Q: The target is an Hsp20/alpha crystallin family protein from Thermosphaera aggregans: MSFHDVFDRIRKRMRDLMEEFEAEIEEELTQTYSGVIQPLYTVTEYPDRYEVVLDLPYGDLNALSVKISDSTLKIECDLVKEIKFEKWSIHRNVSFKRYKVELKIPFDADISGAVITRDPKKHFIKVVFPKKK

The starting binder is a nanobody, numbered sequentially along its chain: QVQLVESGGGLVQAGGSLRLSCAASESISSNSVVGWFRQAPGPEREFVATIHWGGGYTYYRNSVKGRFTISRDNAKNTVYLQMNNMKPEDTAVYYCAAGGEIPSNDESLYDYWGQGTQVTVSS

In silico complex, binder last:
Amino acid sequence: MSFHDVFDRIRKRMRDLMEEFEAEIEEELTQTYSGVIQPLYTVTEYPDRYEVVLDLPYGDLNALSVKISDSTLKIECDLVKEIKFEKWSIHRNVSFKRYKVELKIPFDADISGAVITRDPKKHFIKVVFPKKK
Amino acid sequence: QVQLVESGGGLVQAGGSLRLSCAASESISSNSVVGWFRQAPGPEREFVATIHWGGGYTYYRNSVKGRFTISRDNAKNTVYLQMNNMKPEDTAVYYCAAGGEIPSNDESLYDYWGQGTQVTVSS
Repeated sequence: MSFHDVFDRIRKRMRDLMEEFEAEIEEELTQTYSGVIQPLYTVTEYPDRYEVVLDLPYGDLNALSVKISDSTLKIECDLVKEIKFEKWSIHRNVSFKRYKVELKIPFDADISGAVITRDPKKHFIKVVFPKKK
Repeated sequence: QVQLVESGGGLVQAGGSLRLSCAASESISSNSVVGWFRQAPGPEREFVATIHWGGGYTYYRNSVKGRFTISRDNAKNTVYLQMNNMKPEDTAVYYCAAGGEIPSNDESLYDYWGQGTQVTVSS
């Protein structure tokens, strides 16, 4: 409910990005300066399917874009309001406006059977890919 | 701008069958999803069924699986919902929706909506 709860989710995401800082400096700089942030996601493999769960706090789900192109899952979502991380030294006076992520789809996933589900109370979306037979 | 017109609603006794139609004003892209949502008294629409236009893949709400069948006719730009073994809880205004590229229970991913057709199931 509170702004602090959503802000804490953004802080967790920034820590994840910083753990990869040295290896992906170019990506972080581009995301930081363009106002784009990579959402937290989890991919889980089951015997018959893959599940991709994305956490989009502050995401405007009415502006959610989910597309599949060239065996790549492409997800973009504007934030309902601009978020600033003024307390983080590496990103001082930087604001974020949009989530964006591109994920390679496993070769044995049946893209044509993909389904998206949403839990509006938790700002999570799930993309399910059945496995090819 | 795509317009969607629902038809086939009405009154049916429990256990009966009804077929809804949704005609689109323009050709539907092979990448598009078309489906049905419904709204009983209350604030929220609930997902019923969707079909991927090009691939023909379907996705159903669990409570209607096995009773309802969604299909399409490319030549008529029309989507159908065959509703069998109807129950009083199926009573609602049924809306046709189109847009997006992946079947979803999330109404926000659909760009175009019809005006709805009332379905009433008497006990």

A: Every structure and binding effect here is computed, so read each as a prediction rather than a measurement.

Q: What happens with N105G and D106S in the binder's CDR3?

A: Asn105 touches target Thr117 and hydrogen-bonds to the backbone of target Arg118, with which Asp106 forms a salt bridge. The candidate comes out behind the start in the prediction. It has no reliable pose, perhaps because two neighboring anchors weaken together.

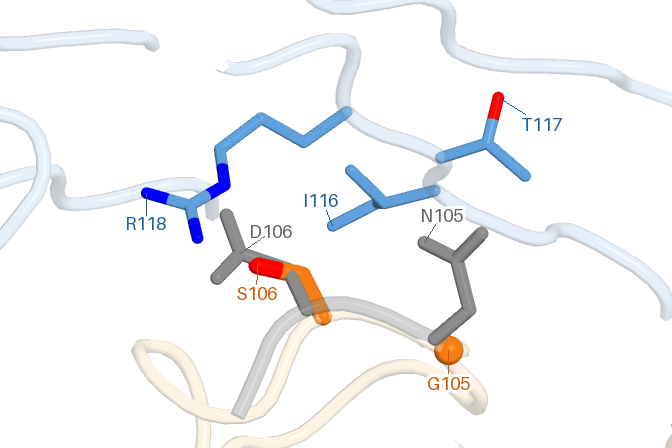
N105G and D106S overlaid on the earlier pose near target Thr117 and Arg118, with old side chains gray, new ones orange and target residues blue. Throughout, dashed lines are the polar contacts of just the one model drawn; the text goes by what most predictions agree on, which may be fewer bonds.

Q: What about S104G with L109Y?

A: Both CDR3 residues touch target Ile116; Ser104 also hydrogen-bonds to its backbone, and Leu109 reaches target Leu64. The prediction puts this pair behind, with no clear docking. A lost hydroxyl or an oversized ring could be responsible.

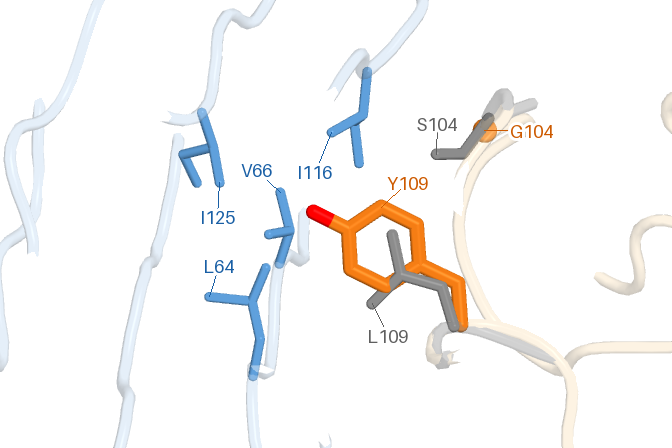
S104G and L109Y overlaid on the earlier pose near target Leu64 and Ile116.

Q: And L109N alone?

A: This replaces the leucine lying against target Leu64 and Ile116, and it comes out behind. Its placement is uncertain, but a polar amide probably suits that hydrophobic patch poorly.

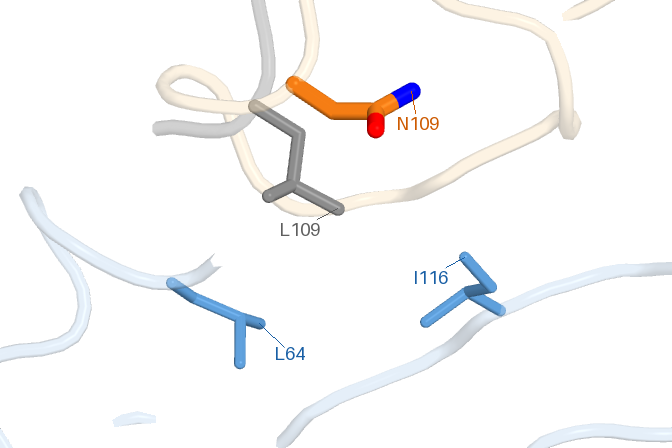
L109N beside target Leu64 and Ile116.

Q: How does E101A fare?

A: Glu101 in CDR3 only grazes target Lys67 and Ile68. Alanine falls behind in the prediction, without a settled pose. Such faint contacts explain little, though attraction to the lysine may matter.

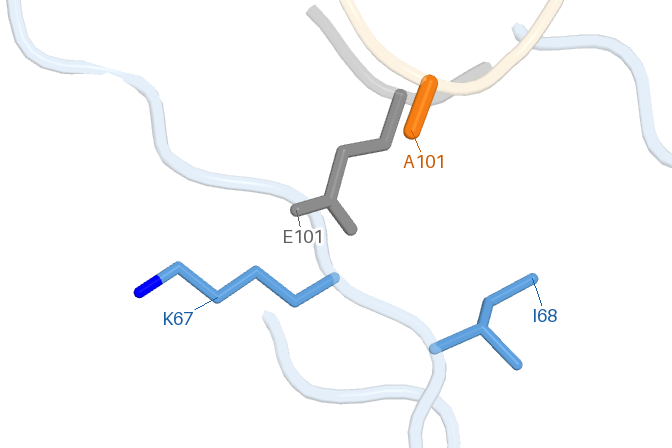
E101A beside target Lys67 and Ile68.

Q: What do Y57K and N105D do together?

A: Tyr57 in CDR2 rests against target Ser112 and hydrogen-bonds to it, while Asn105 holds target Thr117 and Arg118. The candidate comes out behind and cannot be placed reliably. Losing the ring may hurt, but the two effects are inseparable here.

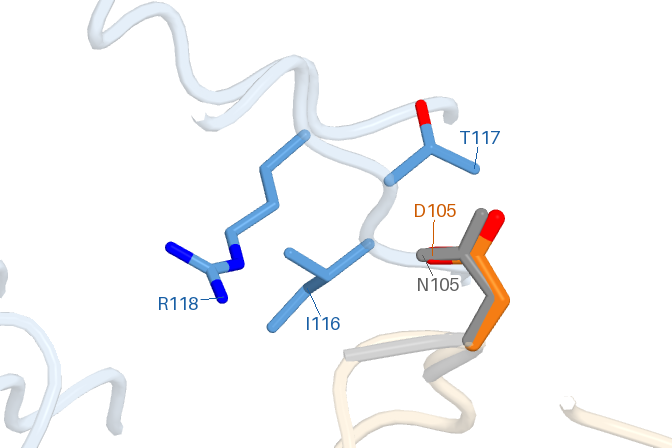
N105D beside target Ile116, Thr117 and Arg118.

Q: And Y57E with D106Q?

A: The old residues supply the hydrogen bond to target Ser112 and the salt bridge to target Arg118. The start stays ahead in the prediction. No dependable pose emerges, possibly because both loops are disturbed at once.

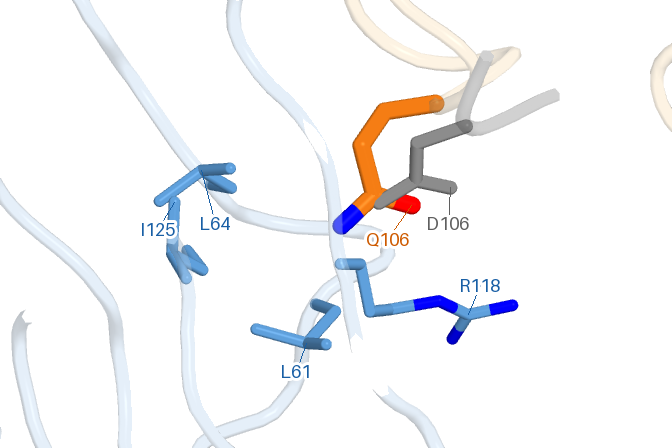
D106Q beside target Leu61, Leu64 and Arg118.

Q: What about E101W with D106Y?

A: Glu101 lies near target Lys67, and Asp106 pairs with target Arg118. This candidate lands behind, its binding mode unresolved. Exchanging two acids for bulky aromatics may sacrifice attraction to those basic residues.

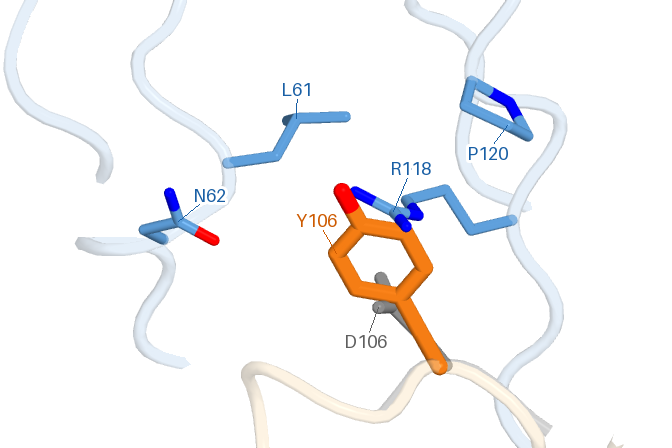
D106Y overlaid on the earlier pose near target Leu61, Asn62 and Arg118.

Q: How do T58P and P103M fare?

A: Thr58 in CDR2 has no lasting target contact, while Pro103 in CDR3 shares a backbone hydrogen bond with target Ile116. The pair comes out far ahead in the prediction and becomes the working design.

Met103 keeps that bond and adds contacts with target Gly113 and Val115, while Pro58 stays off the target. Binder His52 now meets target Ser112, and Glu101 touches target Lys67 and bonds to the backbone of Ile68. Binder Tyr57 loses target Ser112, and binder Ile102 loses target Ile68. Flexible methionine plausibly covers the target strand better, though Pro58 could contribute by shaping CDR2.

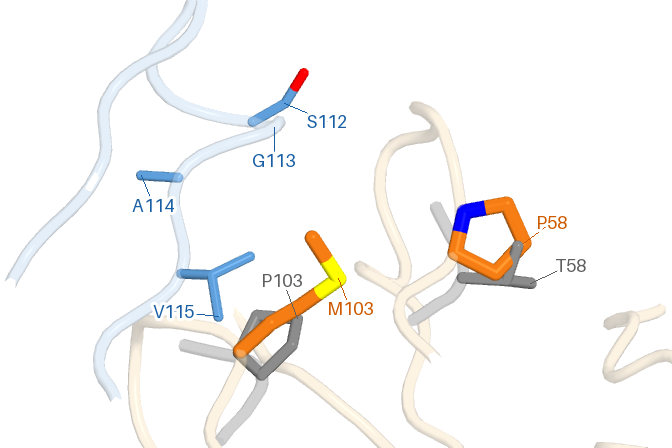
P103M and T58P, with target Ser112, Gly113, Ala114 and Val115.

Q: What happens on adding I102T and D106N?

A: Ile102 nestles among target Val66, Ala114, Val115 and Ile116, and Asp106 bridges to target Arg118. The candidate drops far behind the working design, with no trustworthy pose. A smaller, more polar residue in that hydrophobic cluster is a likely cost, although the charge is removed too.

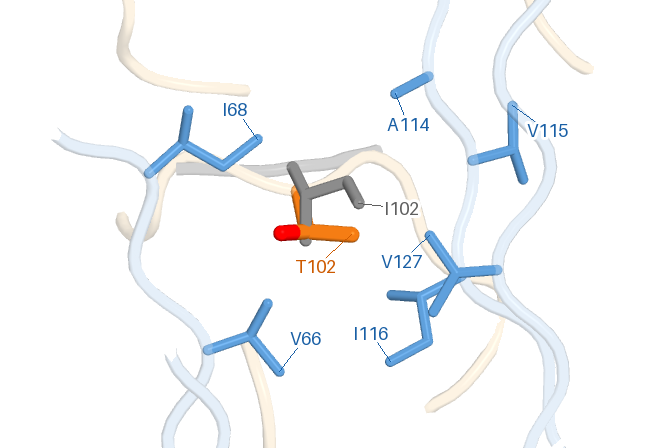
I102T overlaid on the earlier pose among target Val66, Ala114, Val115 and Ile116.

Q: And G55E with L109W?

A: Gly55 in CDR2 skims target Ser112, and Leu109 now lies against target Leu64 and Val66. In the prediction, this one comes out behind.

Glu55 contacts target Ser112, and Trp109 meets target Leu64 and Ile116. Other contacts appear, including a backbone bond from Met103 to target Ala114, but Glu101 loses target Lys67 and Ile68, and binder Ser108 loses target Asn62. The large indole may shift CDR3, though the added charge could also matter.

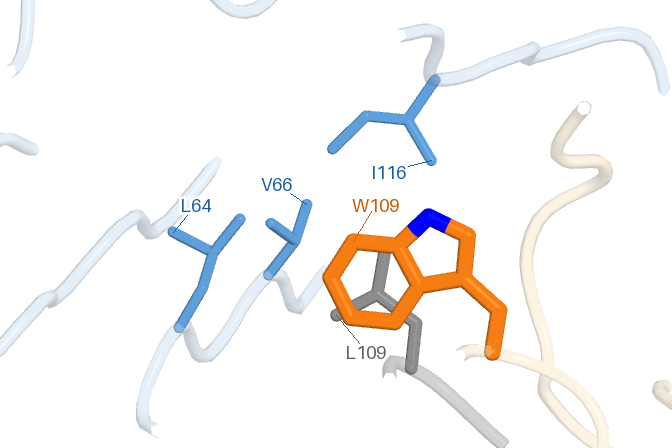
L109W beside target Leu64, Val66 and Ile116.

Q: What does M103Y do alone?

A: Met103 covers target Gly113 and Val115 and bonds to the Ile116 backbone. Tyrosine comes out far behind and yields no convincing pose. Its rigid ring probably cannot fit where methionine bends into place.

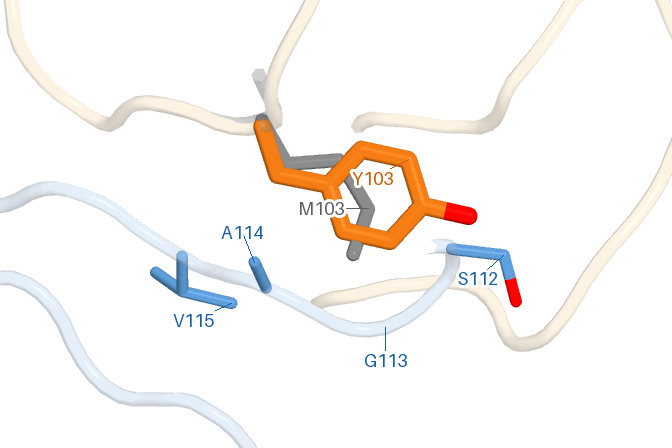
M103Y beside target Gly113 and Val115.

Q: What about G55S with N105D?

A: Gly55 brushes target Ser112, while Asn105 touches target Thr117 and bonds to the Arg118 backbone. The prediction places this candidate ahead, so both substitutions join the working design.

Ser55 remains marginal, Asp105 keeps Thr117 but lacks the backbone bond, and binder Tyr57 gains target Gly113 and Pro130. Negative charge near Arg118 may help. N105D fell behind earlier alongside Y57K, so its companions or the background seem to matter.

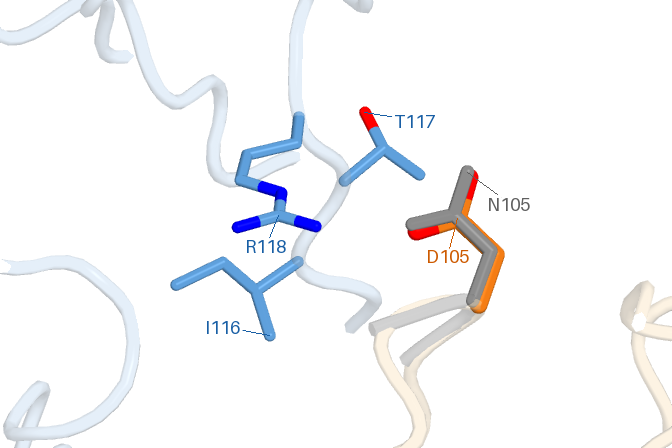
N105D with target Ile116, Thr117 and Arg118.

Q: How do S104W and D106Q fare?

A: Ser104 hydrogen-bonds to the backbone of target Ile116, and Asp106 pairs with target Arg118. Together the substitutions come out far behind.

Trp104 touches target Leu64 and Ile116, and Gln106 still touches Arg118, but both polar links are gone. Binder Glu101, Asp105 and Leu109 also lose contacts. Added bulk apparently cannot make up for this.

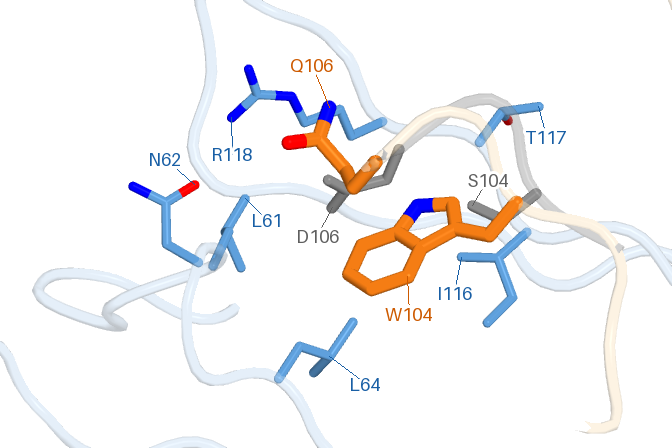
S104W and D106Q near target Leu64, Ile116 and Arg118.

Q: And D106S by itself?

A: Asp106 lies against target Arg118, forming the salt bridge. Serine comes out ahead in the prediction and is carried forward.

It keeps the contact and hydrogen-bonds to Arg118, so the salt bridge is dispensable here. With Asp105 next door, serine may relieve repulsion between adjacent acids. The earlier candidate containing D106S had glycine at 105 and lacked Met103.

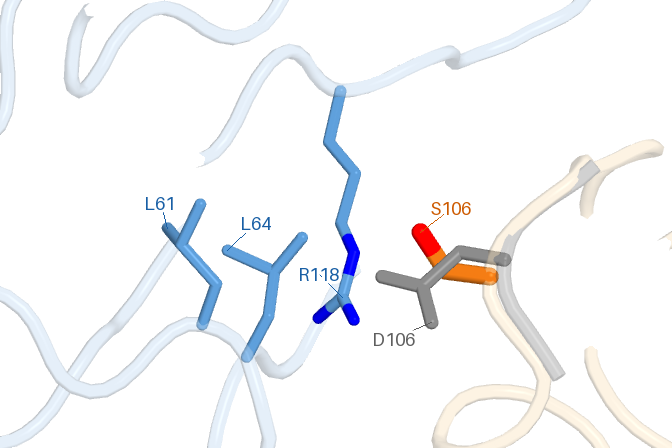
D106S beside target Leu61, Leu64 and Arg118.

Q: What happens with D105Y?

A: In the working design, Asp105 touches target Thr117 and now also bonds to the Arg118 backbone. The prediction leaves tyrosine far behind. No pose is well defined, suggesting that this position needs a compact polar group.

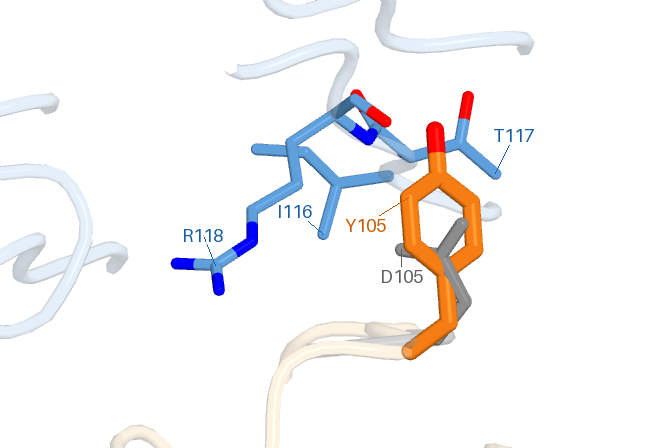
D105Y overlaid on the earlier pose near target Thr117 and Arg118.

Q: What about H52Y with M103I?

A: His52 in CDR2 meets target Ser112, and Met103 covers target Gly113 and Val115. This candidate comes out far behind.

Tyr52 retains Ser112. Ile103 touches Val115 and makes backbone bonds with target Ala114 and Ile116, but misses Gly113, and binder Ser104 no longer nestles against Ile116. Branched isoleucine may lack methionine's reach, though Tyr52 could share the blame.

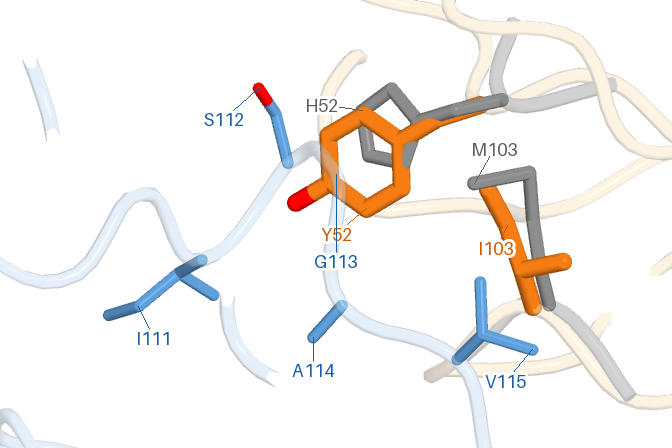
M103I and H52Y near target Ser112, Gly113 and Val115.

Q: Which design is best overall?

A: The one carrying G55S, T58P, P103M, N105D and D106S, which comes out far ahead of the start in the prediction and has a confidently modeled interface: QVQLVESGGGLVQAGGSLRLSCAASESISSNSVVGWFRQAPGPEREFVATIHWGSGYPYYRNSVKGRFTISRDNAKNTVYLQMNNMKPEDTAVYYCAAGGEIMSDSESLYDYWGQGTQVTVSS

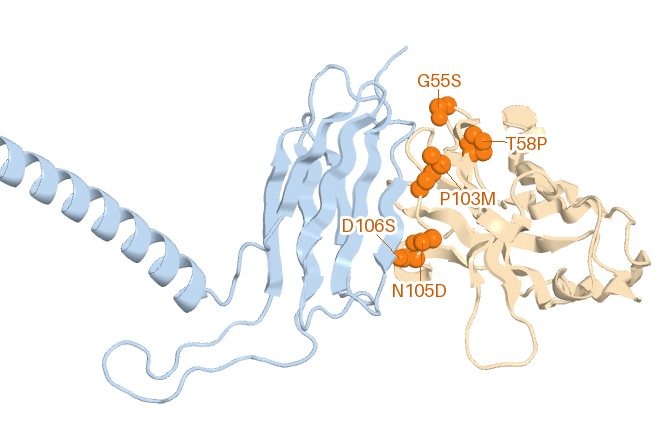
The final complex, with the target pale blue, the binder pale orange and side chains that differ from the start as orange spheres.

Q: What does this target want from a binder?

A: The predictions favor a CDR3 lying along the target strand from Val115 to Arg118, hydrogen-bonding to its backbone and covering nearby hydrophobic residues. On the binder, that means hydrophobic Ile102, flexible Met103, small polar Ser104 and aliphatic Leu109. Glu101 suits target Lys67, while compact, polar Asp105 and Ser106 suit target Thr117 and Arg118. In CDR2, the rings of His52, Tyr57 and Tyr59 add support around target Ser112, Gly113, Val115 and Thr117.

The predictions disfavor tyrosine at binder positions 103 or 105, alanine at 101 and asparagine at 109. Aromatics at 101, 104, 106 or 109 and threonine at 102 also look unfavorable, though that evidence comes only from paired substitutions.